Client: My target is a helix-turn-helix domain protein from an unclassified Prochlorococcus, possibly one domain of a larger protein.
Target: MTPTNFLNTQQAAELLRVSGSWLRQRKAKKIFKPGTHYVYSTGNIYGTLLWHVIALQEWQRDQTCQLEAKPEINASRIETYCSGKD
Starting antibody Fv: VH: QVQLVQSGAEVKKPGASVKVSCKASGYDFLWAIINWVRQATGQGLEWMGGMYPRAGLIGYAQKFQGRVTMTTNTAISTAYMELSSLRSEDTAVYYCVRQRYKFTSDRYYSLFDPWGQGTLVTVSS VL: QSVLTQPPSASGTPGQRVTISCSGSSSKIGGLDISWYQQLPGTAPKLLIYSNNKRASGVPDRFSGSKSGTSASLAIGGLQSEDEADYYCAATSFFQVGYAVFGGGTRLTVL

The two are predicted to dock like this:
């Protein structure tokens, strides 16, 4: 068992149902932030790129909820549904 | 109303196993971590492990590695903790606890709420 | 993995302000987000403070949290008899799913 909040690029892509290229593109465009959405596993020059699964999934939910909250939709109901409130 | 409801108290003999259930309601079960924390009578809180149901990620405390198994049945929003090879020092109240991470622009934090009501497991000969 | 140290006991009289400390085995507690839990006798713990200084819903404003680079503190002002309880600090891991470390707990007596 490897209890971690992190997956490699292939594993993260499979879980999120995106491509590894999609993930790397968001990293390259600075949409995903080091120390939040990803880390390098070691301090060496060839450290493995690892993705914080929960941070990525929260990002996905937030993006989806922003799209559903467009002004022409009943934004107050969508905001409540998507806020993650108890 | 977010709520975690645990199975009832158990009495076990040394060497047996116990499986405690934790039924969640009032939130999307897949989007939060379920932790298991125990407390022996008059003692502090001891983290045993946690599981993120959406990804099947599991972390066990080293002390319990090899004796604890955490599973879920997502269809009924229920988490389970099974502890095997029970000893008298395993007598404790076992809690399930929801944990959510929050990420801001410059840090993260998490919230441990709610807690289940606790399940007393007594191990005696 | 860091160990969180709390005084085993604290006391005060009604109306006083009491503080409970939480320190790491190293000076690095400053990078961690600390939460605080109240456990009344015979009950499950209840979240009081998260993110170092934010009160959970329904928690009176006489409860406050703070953190400096080497320690965190829970302050209870206007002490009341119902505040008699065990108090725990906790920190979580960015790297390990579900991982939490709890302080040893502080038993608060209201005299």
């Amino acid at each position: 068992m490897t209890p971690t909040n992190f997956l490699n690029t292939q594993q993260a892509a499979e879980l999120l149902r995106v491509s590894g290229s999609w993930l790397r593109q968001r990293k390259a465009k600075k949409i995903f932030k080091p120390g939040t959405h990803y880390v390098y596993s070691t301090g060496n020059i060839y450290g493995t790129l690892l993705w914080h699964v929960i941070a990525l999934q929260e990002w996905q939910r937030d993006q989806t909820c922003q799209l559903e909250a467009k002004p022409e939709i009943n934004a107050s109901r969508i905001e409540t549904y998507c806020s993650g409130k108890d | 109303q977010v709520q975690l409801v645990q199975s009832g108290a158990e009495v076990k003999k040394p060497g047996a196993s116990v499986k405690v259930s934790c039924k969640a309601s009032g939130y999307d079960f897949l989007w939060a971590i379920i932790n298991w924390v125990r407390q022996a009578t008059g003692q502090g809180l001891e983290w045993m492990g946690g599981m993120y149901p959406r990804a099947g990620l599991i972390g066990y405390a080293q002390k319990f590695q090899g004796r604890v198994t955490m599973t879920t049945n997502t269809a009924i929003s229920t988490a389970y903790m099974e502890l095997s090879s029970l000893r008298s020092e395993d007598t404790a109240v076992y809690y399930c606890v929801r944990q959510r991470y929050k990420f801001t622009s410059d840090r993260y934090y998490s919230l441990f709420d709610p807690w289940g009501q606790g399940t007393l497991v007594t191990v005696s000969s | 993995q860091s160990v969180l140290t709390q005084p085993p006991s604290a006391s005060g009289t009604p109306g006083q302000r009491v503080t409970i400390s939480c320190s790491g085995s190293s000076s690095k507690i400053g990078g961690l987000d600390i939460s605080w839990y109240q456990q009344l006798p015979g009950t499950a713990p209840k979240l009081l403070i998260y993110s170092n200084n934010k009160r959970a819903s329904g928690v009176p404003d006489r409860f406050s949290g703070s953190k400096s680079g080497t320690s965190a503190s829970l302050a209870i002002g206007g002490l009341q008899s119902e505040d008699e309880a065990d108090y725990y600090c906790a920190a979580t891991s960015f790297f390990q799913v579900g991982y939490a470390v709890f302080g040893g707990g502080t038993r608060l007596t209201v005299l």
Where is the site?

Consultant: It spans loops near both ends of the target, a short strand with its adjoining loop, and parts of several helices. H: and L: mark the antibody's heavy and light chains, each numbered sequentially; unprefixed residues are the target's. All structures and binding outcomes here come from computation, not measurement.

Client: The first mutant combines H:W31Y in CDR-H1 and L:F94Y in CDR-L3. The starting antibody has no reliable placement, so the old contacts are unknown. Should I expect a boost in binding?

Consultant: Yes, a boost is predicted, making this the parent sequence. H:Tyr31 lies against Gln57, Arg61 and Tyr81. L:Tyr94 nestles among Phe6, Gly35, Thr36, Val39 and His52, its backbone hydrogen-bonding to Asn5 and His52. Its hydroxyl, which phenylalanine lacks, bonds to the Gly35 and Thr36 backbone. That plausibly anchors the loop, though either mutation could be responsible.

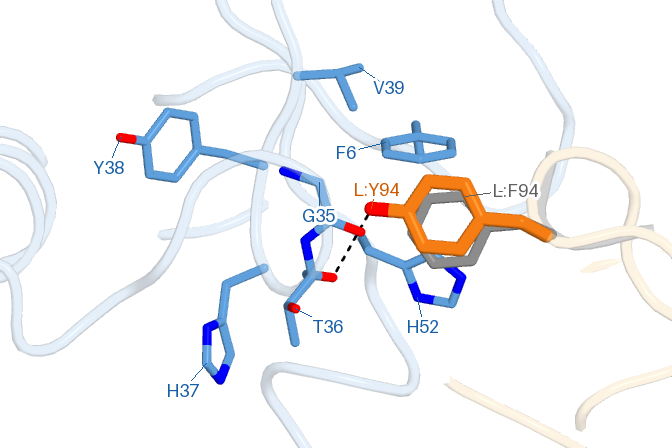
L:F94Y near Phe6, Gly35, Thr36 and His52, with the old side chain gray, the new one orange and target residues blue. The close-ups each come from a single predicted structure, whose polar contacts are dashed; the text follows the consensus of the predictions, so the two can differ.

Client: L:Y94F removes that hydroxyl, while L:V97F replaces a CDR-L3 valine that touches Thr4 and bonds to it through its backbone. Is binding better, or not?

Consultant: Not. It's predicted to be worse, with no dependable pose. Lost hydroxyl bonds or crowding beside Thr4 could explain it.

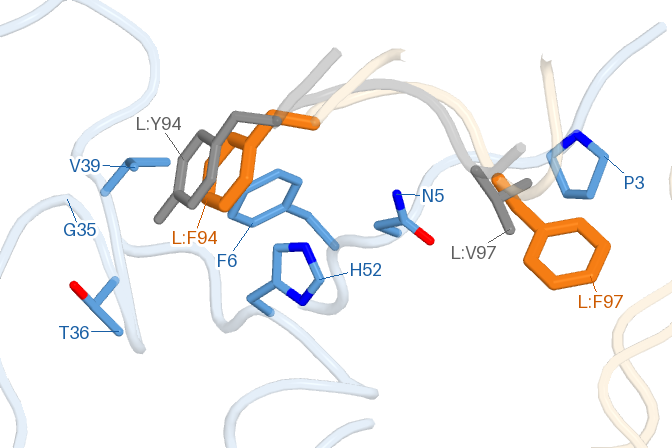
L:Y94F and L:V97F near Pro3, Asn5, Gly35 and Thr36.

Client: H:Ile58 in CDR-H2 grazes Thr4. L:Phe95 in CDR-L3 rests on Pro3 and Phe6, pairing backbones with Thr4 and Asn5. True or false: H:I58N with L:F95N would outperform the parent sequence.

Consultant: False, it would underperform badly in the model, which cannot place it. Asparagine probably covers Pro3 and Phe6 poorly, though both mutations remove hydrophobic surface.

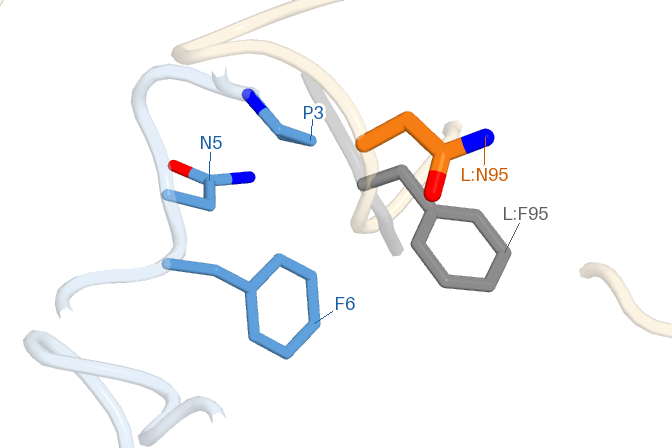
L:F95N beside Pro3, Asn5 and Phe6.

Client: L:Y94D replaces the ring by Gly35 and Thr36. L:Q96H replaces a CDR-L3 glutamine that hydrogen-bonds to Thr4 and, through its backbone, Asn5. Should I expect these to help?

Consultant: No, expect a steep decline and an unresolved pose. Aspartate is short and costly to bury, and histidine may not reproduce glutamine's reach.

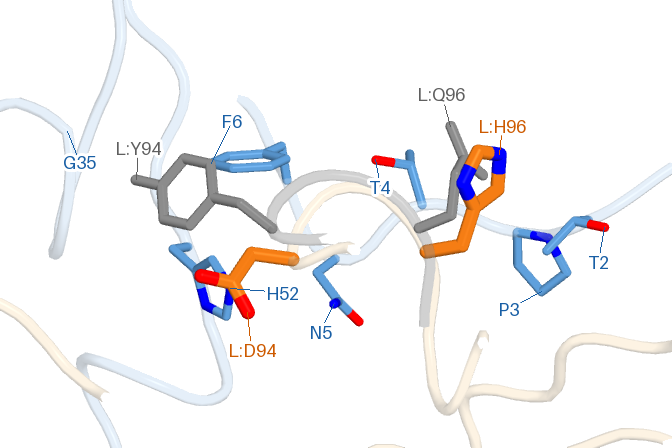
L:Y94D and L:Q96H near Thr4, Asn5, Phe6 and His52.

Client: H:Tyr31 meets Gln57, Arg61 and Tyr81, and H:Tyr52 in CDR-H2 meets Val53, Ile54 and Gln57. Is binding better after H:Y31R and H:Y52F?

Consultant: No, it's modelled as worse, and the placement becomes uncertain. Arginine may be repelled by Arg61, while phenylalanine offers no hydroxyl to the polar Gln57.

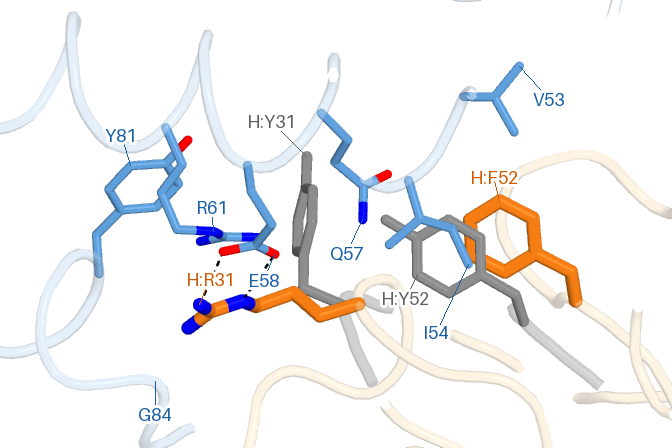
H:Y31R and H:Y52F near Ile54, Gln57, Arg61 and Tyr81.

Client: H:Thr104 in CDR-H3 has no lasting contact, while L:Tyr94 fills its pocket beside Phe6. True or false: H:T104Q with L:Y94T would beat the parent sequence.

Consultant: False, it is predicted to fall far behind, without a settled pose. Threonine has a hydroxyl but probably cannot reach where tyrosine's does. H:T104Q may contribute too.

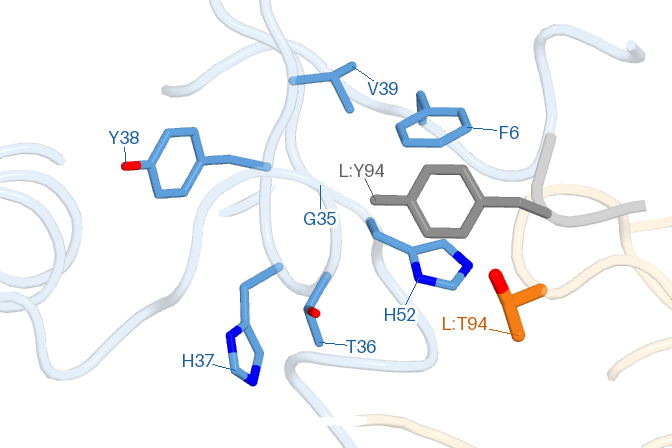
L:Y94T near Phe6, Gly35, Thr36 and His52.

Client: H:Ile33 in CDR-H1 touches Ile54, and H:Arg100 in CDR-H3 bonds to the Gly84 backbone. Should I expect H:I33F and H:R100Y to boost binding?

Consultant: No, expect a large drop, with no credible placement. Phenylalanine may crowd Ile54, and tyrosine lacks arginine's flexible, charged hydrogen-bond donor.

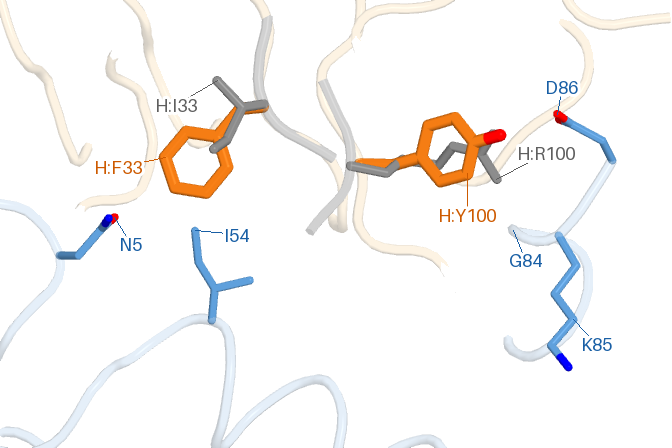
H:I33F and H:R100Y overlaid on the earlier design's pose, near Ile54, Gly84 and Asp86.

Client: L:Q96E alone alters the glutamine that bonds to Thr4 and Asn5. Is binding better, or not?

Consultant: Better, yes, by prediction, so this becomes the parent sequence. L:Glu96 gives up the Asn5 bond but touches Pro3 and bonds to both the side chain and backbone of Thr4. Glutamate keeps glutamine's length while offering two acceptor oxygens, which probably suit threonine's hydroxyl and backbone NH.

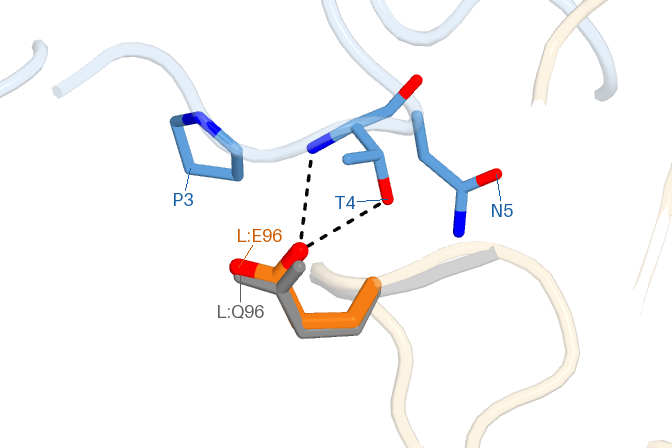
L:Q96E beside Pro3, Thr4 and Asn5.

Client: H:Tyr27 in CDR-H1 brushes Thr80, and L:Phe95 covers Pro3 and Phe6. True or false: H:Y27F with L:F95Y would outperform the parent sequence.

Consultant: False, the model puts it far below and finds no firm pose. One hydroxyl leaves and another arrives; the contacts don't reveal why that matters.

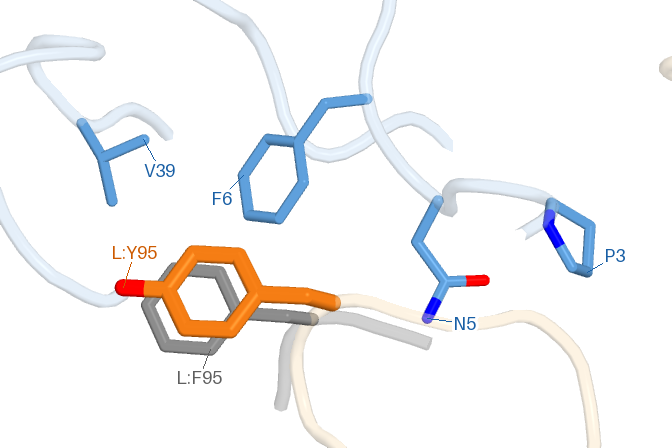
L:F95Y near Pro3, Asn5, Phe6 and Val39.

Client: H:Arg107 in CDR-H3 makes no persistent contact, while L:Tyr94 still bonds to Gly35 and Thr36. Should I expect a boost from H:R107Q with L:Y94R?

Consultant: No, expect a sharp decline and no trustworthy pose. Arginine has length, but likely substitutes poorly for a neutral ring between Phe6 and His52. The other mutation's share is unknown.

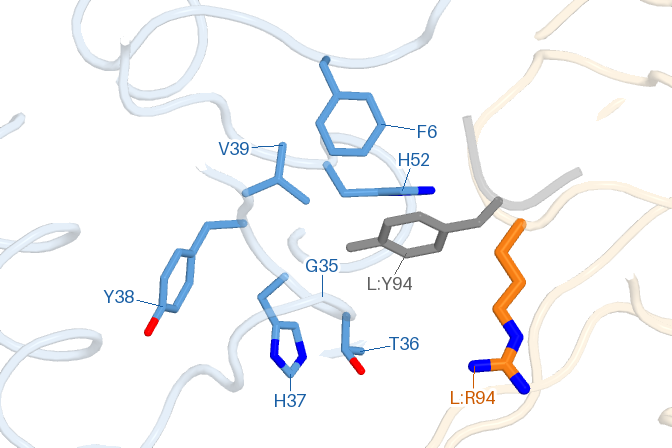
L:Y94R near Phe6, Gly35, Thr36 and His52.

Client: L:Phe95 sits on Pro3 and Phe6, and L:Val97 against Thr4. Is binding better after L:F95Y with L:V97T, or not?

Consultant: Better, yes, in the model, and both join the parent sequence. L:Tyr95 keeps phenylalanine's contacts. L:Thr97 is valine's size, but its hydroxyl adds bonds to Thr4 and Asn5, a plausible though unisolated source of the gain. Since tyrosine fits here, suspicion for the earlier loss shifts toward H:Y27F.

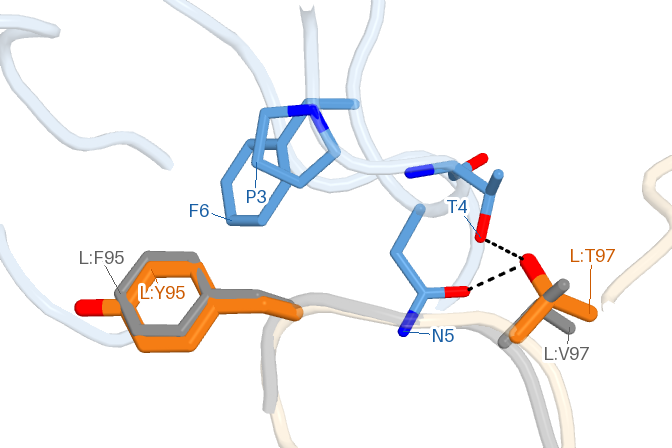
L:F95Y and L:V97T beside Pro3, Thr4, Asn5 and Phe6.

Client: H:Phe103 in CDR-H3 lies among Thr36, His52, Ile54, Ala55 and Glu58. True or false: H:F103M would outperform the parent sequence.

Consultant: False, it would underperform heavily, as computed. Methionine only skims Lys33 and Asp62. H:Arg54 gains Leu15 and H:Tyr31 trades Arg61 for Gln57, while H:Leu57 loses Val53 and L:Tyr94 loses Phe6. A rigid ring seems to seat the whole interface in a way a flexible chain cannot.

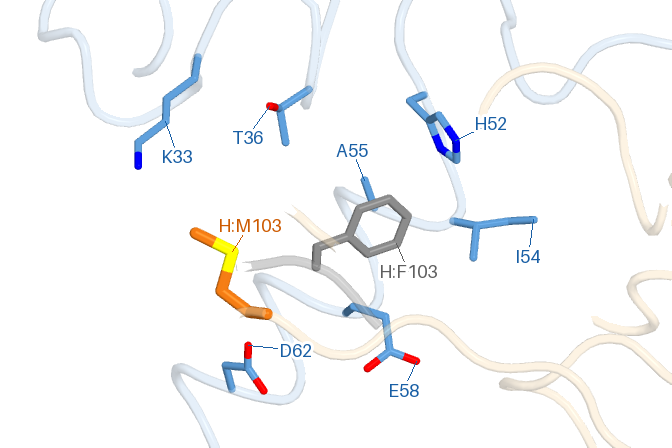
H:F103M with Lys33, Thr36, His52, Ile54, Glu58 and Asp62.

Client: H:F103Y adds a hydroxyl to that ring, and L:Y95K replaces the ring over Pro3 and Phe6. Should I expect stronger binding?

Consultant: No, expect a major decline, with the pose undetermined. The pocket by Ile54 may lack room for a hydroxyl, or lysine may suit Pro3 and Phe6 poorly.

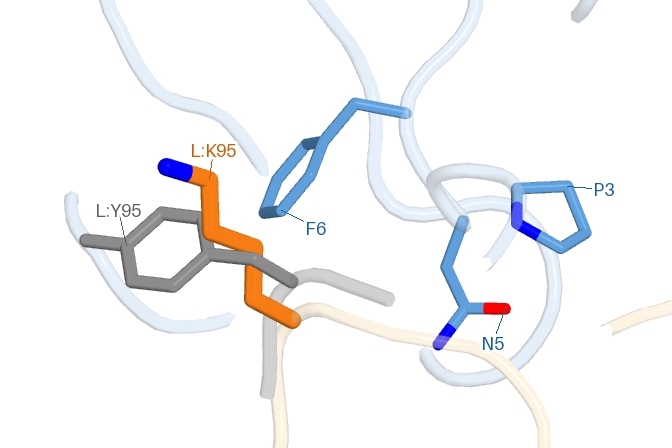
L:Y95K beside Pro3, Asn5 and Phe6.

Client: H:R107N and H:Y108W change two CDR-H3 residues that have no regular contact with the target. Is binding better, or not?

Consultant: Better, yes, according to the prediction, and the parent sequence takes both. Neither new residue holds a contact, though H:Tyr31 regains Gln57. The contacts offer little explanation; the loop's shape may be steadier.

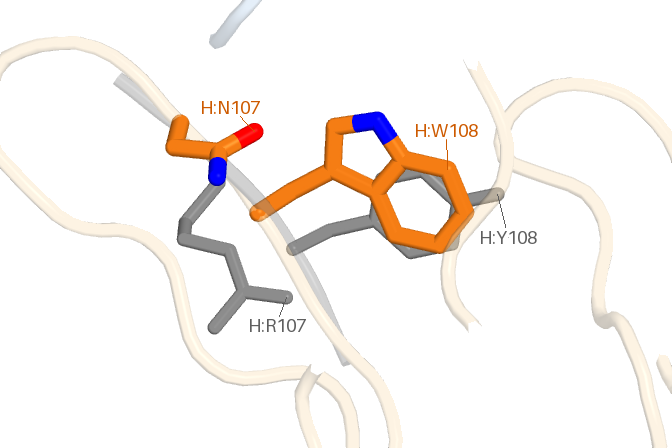
H:R107N and H:Y108W, with no target residue close enough to draw.

Client: L:Thr97 hydrogen-bonds to Thr4 and Asn5. True or false: L:T97F would beat the parent sequence.

Consultant: False, it is expected to trail by a wide margin. L:Phe97 loses those bonds and meets Pro3 instead, by packing and a backbone bond. L:Tyr94 loosens from Gly35 and Thr36, and H:Lys102 releases the Lys85 backbone. New salt bridges, from H:Asp28 to Arg61 and from H:Arg98 and H:Arg100 to Asp86, don't compensate. This position apparently needs something small, preferably polar.

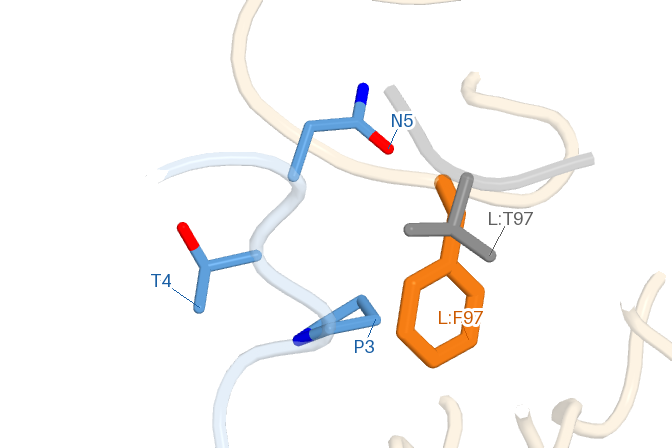
L:T97F beside Pro3, Thr4 and Asn5.

Client: H:Tyr31 contacts Gln57, Arg61 and Tyr81, and L:Tyr95 contacts Pro3 and Phe6. Should I expect H:Y31F with L:Y95F to boost binding?

Consultant: No, expect a decline. L:Phe95 keeps the same contacts, but H:Phe31 loses Gln57, and H:Lys102 loses its Lys85 bond. The H:Tyr31 hydroxyl may suit its polar neighbours, although the two mutations aren't separated.

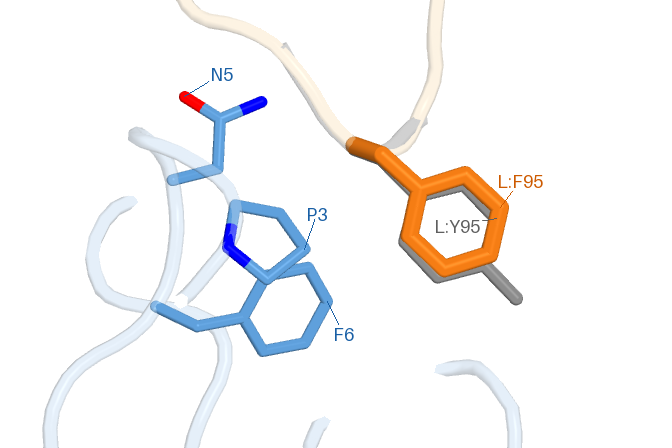
L:Y95F beside Pro3, Asn5 and Phe6.

Client: H:Arg100 now just grazes Gly84 and Asp86, and H:Thr104 grazes Thr36. Is binding better after H:R100H and H:T104F, or not?

Consultant: Not. It's predicted to be much worse, with no stable placement. Such light contacts hardly explain that; the rings might distort CDR-H3 around H:Phe103.

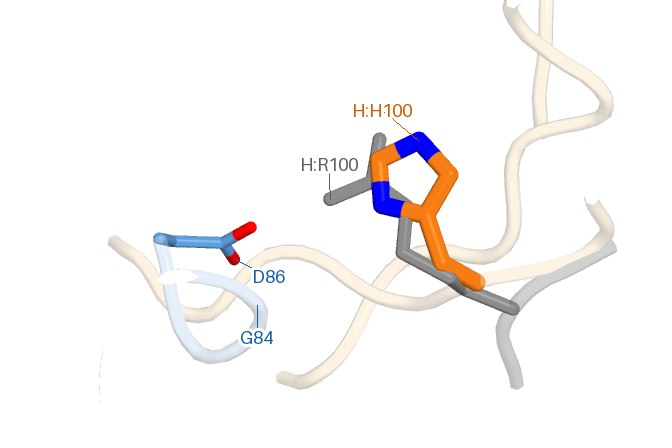
H:R100H overlaid on the earlier design's pose, near Gly84 and Asp86.

Client: H:Ala55 in CDR-H2 sits against Leu15. True or false: H:A55H would outperform the parent sequence.

Consultant: False, it would fall far short in the model, which cannot dock it convincingly. A space that fits a methyl group is probably too tight for histidine.

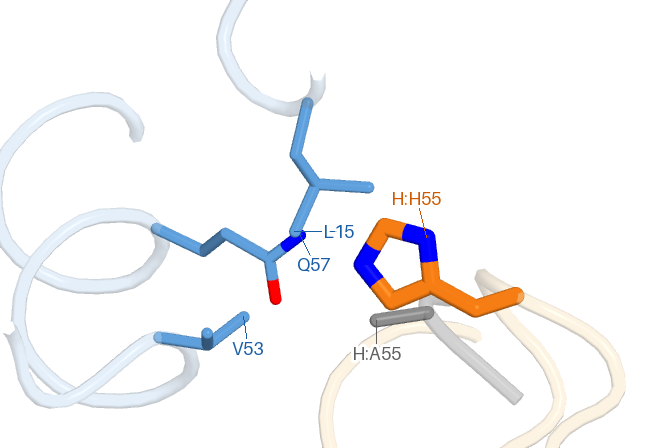
H:A55H near Leu15, Val53 and Gln57.

Client: Which design comes out best overall?

Consultant: The one carrying H:W31Y, H:R107N, H:Y108W, L:F94Y, L:F95Y, L:Q96E and L:V97T. It is predicted to bind far better than the start, with a confidently modelled interface.
Its sequence: VH: QVQLVQSGAEVKKPGASVKVSCKASGYDFLYAIINWVRQATGQGLEWMGGMYPRAGLIGYAQKFQGRVTMTTNTAISTAYMELSSLRSEDTAVYYCVRQRYKFTSDNWYSLFDPWGQGTLVTVSS VL: QSVLTQPPSASGTPGQRVTISCSGSSSKIGGLDISWYQQLPGTAPKLLIYSNNKRASGVPDRFSGSKSGTSASLAIGGLQSEDEADYYCAATSYYETGYAVFGGGTRLTVL

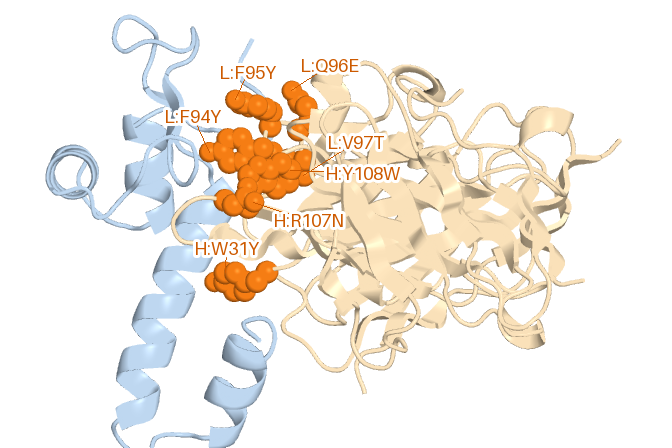
The final complex, target pale blue and binder pale orange, with side chains that differ from the start as orange spheres.

Client: What does this target want from a binder?

Consultant: The predictions favor a CDR-L3 that grips the N-terminal loop. L:Tyr94 supplies a ring beside Phe6 and His52 and a hydroxyl for the Gly35 and Thr36 backbone. An aromatic residue at L:95 covers Pro3 and Phe6, L:Glu96 accepts bonds from Thr4, and the small L:Thr97 bonds to Thr4 and Asn5.

On the heavy chain, they favor H:Phe103 between Thr36 and the helix bearing Ile54, H:Tyr31 against Gln57, Arg61 and Tyr81, and the compact H:Ala55 at Leu15. H:Ile33, H:Tyr52, H:Leu57 and H:Tyr101 surround Ile54, while H:Lys102 holds the C-terminal backbone.

They most clearly disfavor bulk at L:97 or H:55 and methionine at H:103. Every replacement of L:Tyr94 also lowers predicted binding, as do nonaromatic residues at L:95, though always alongside another mutation. Avoid trading these close fits for salt bridges elsewhere.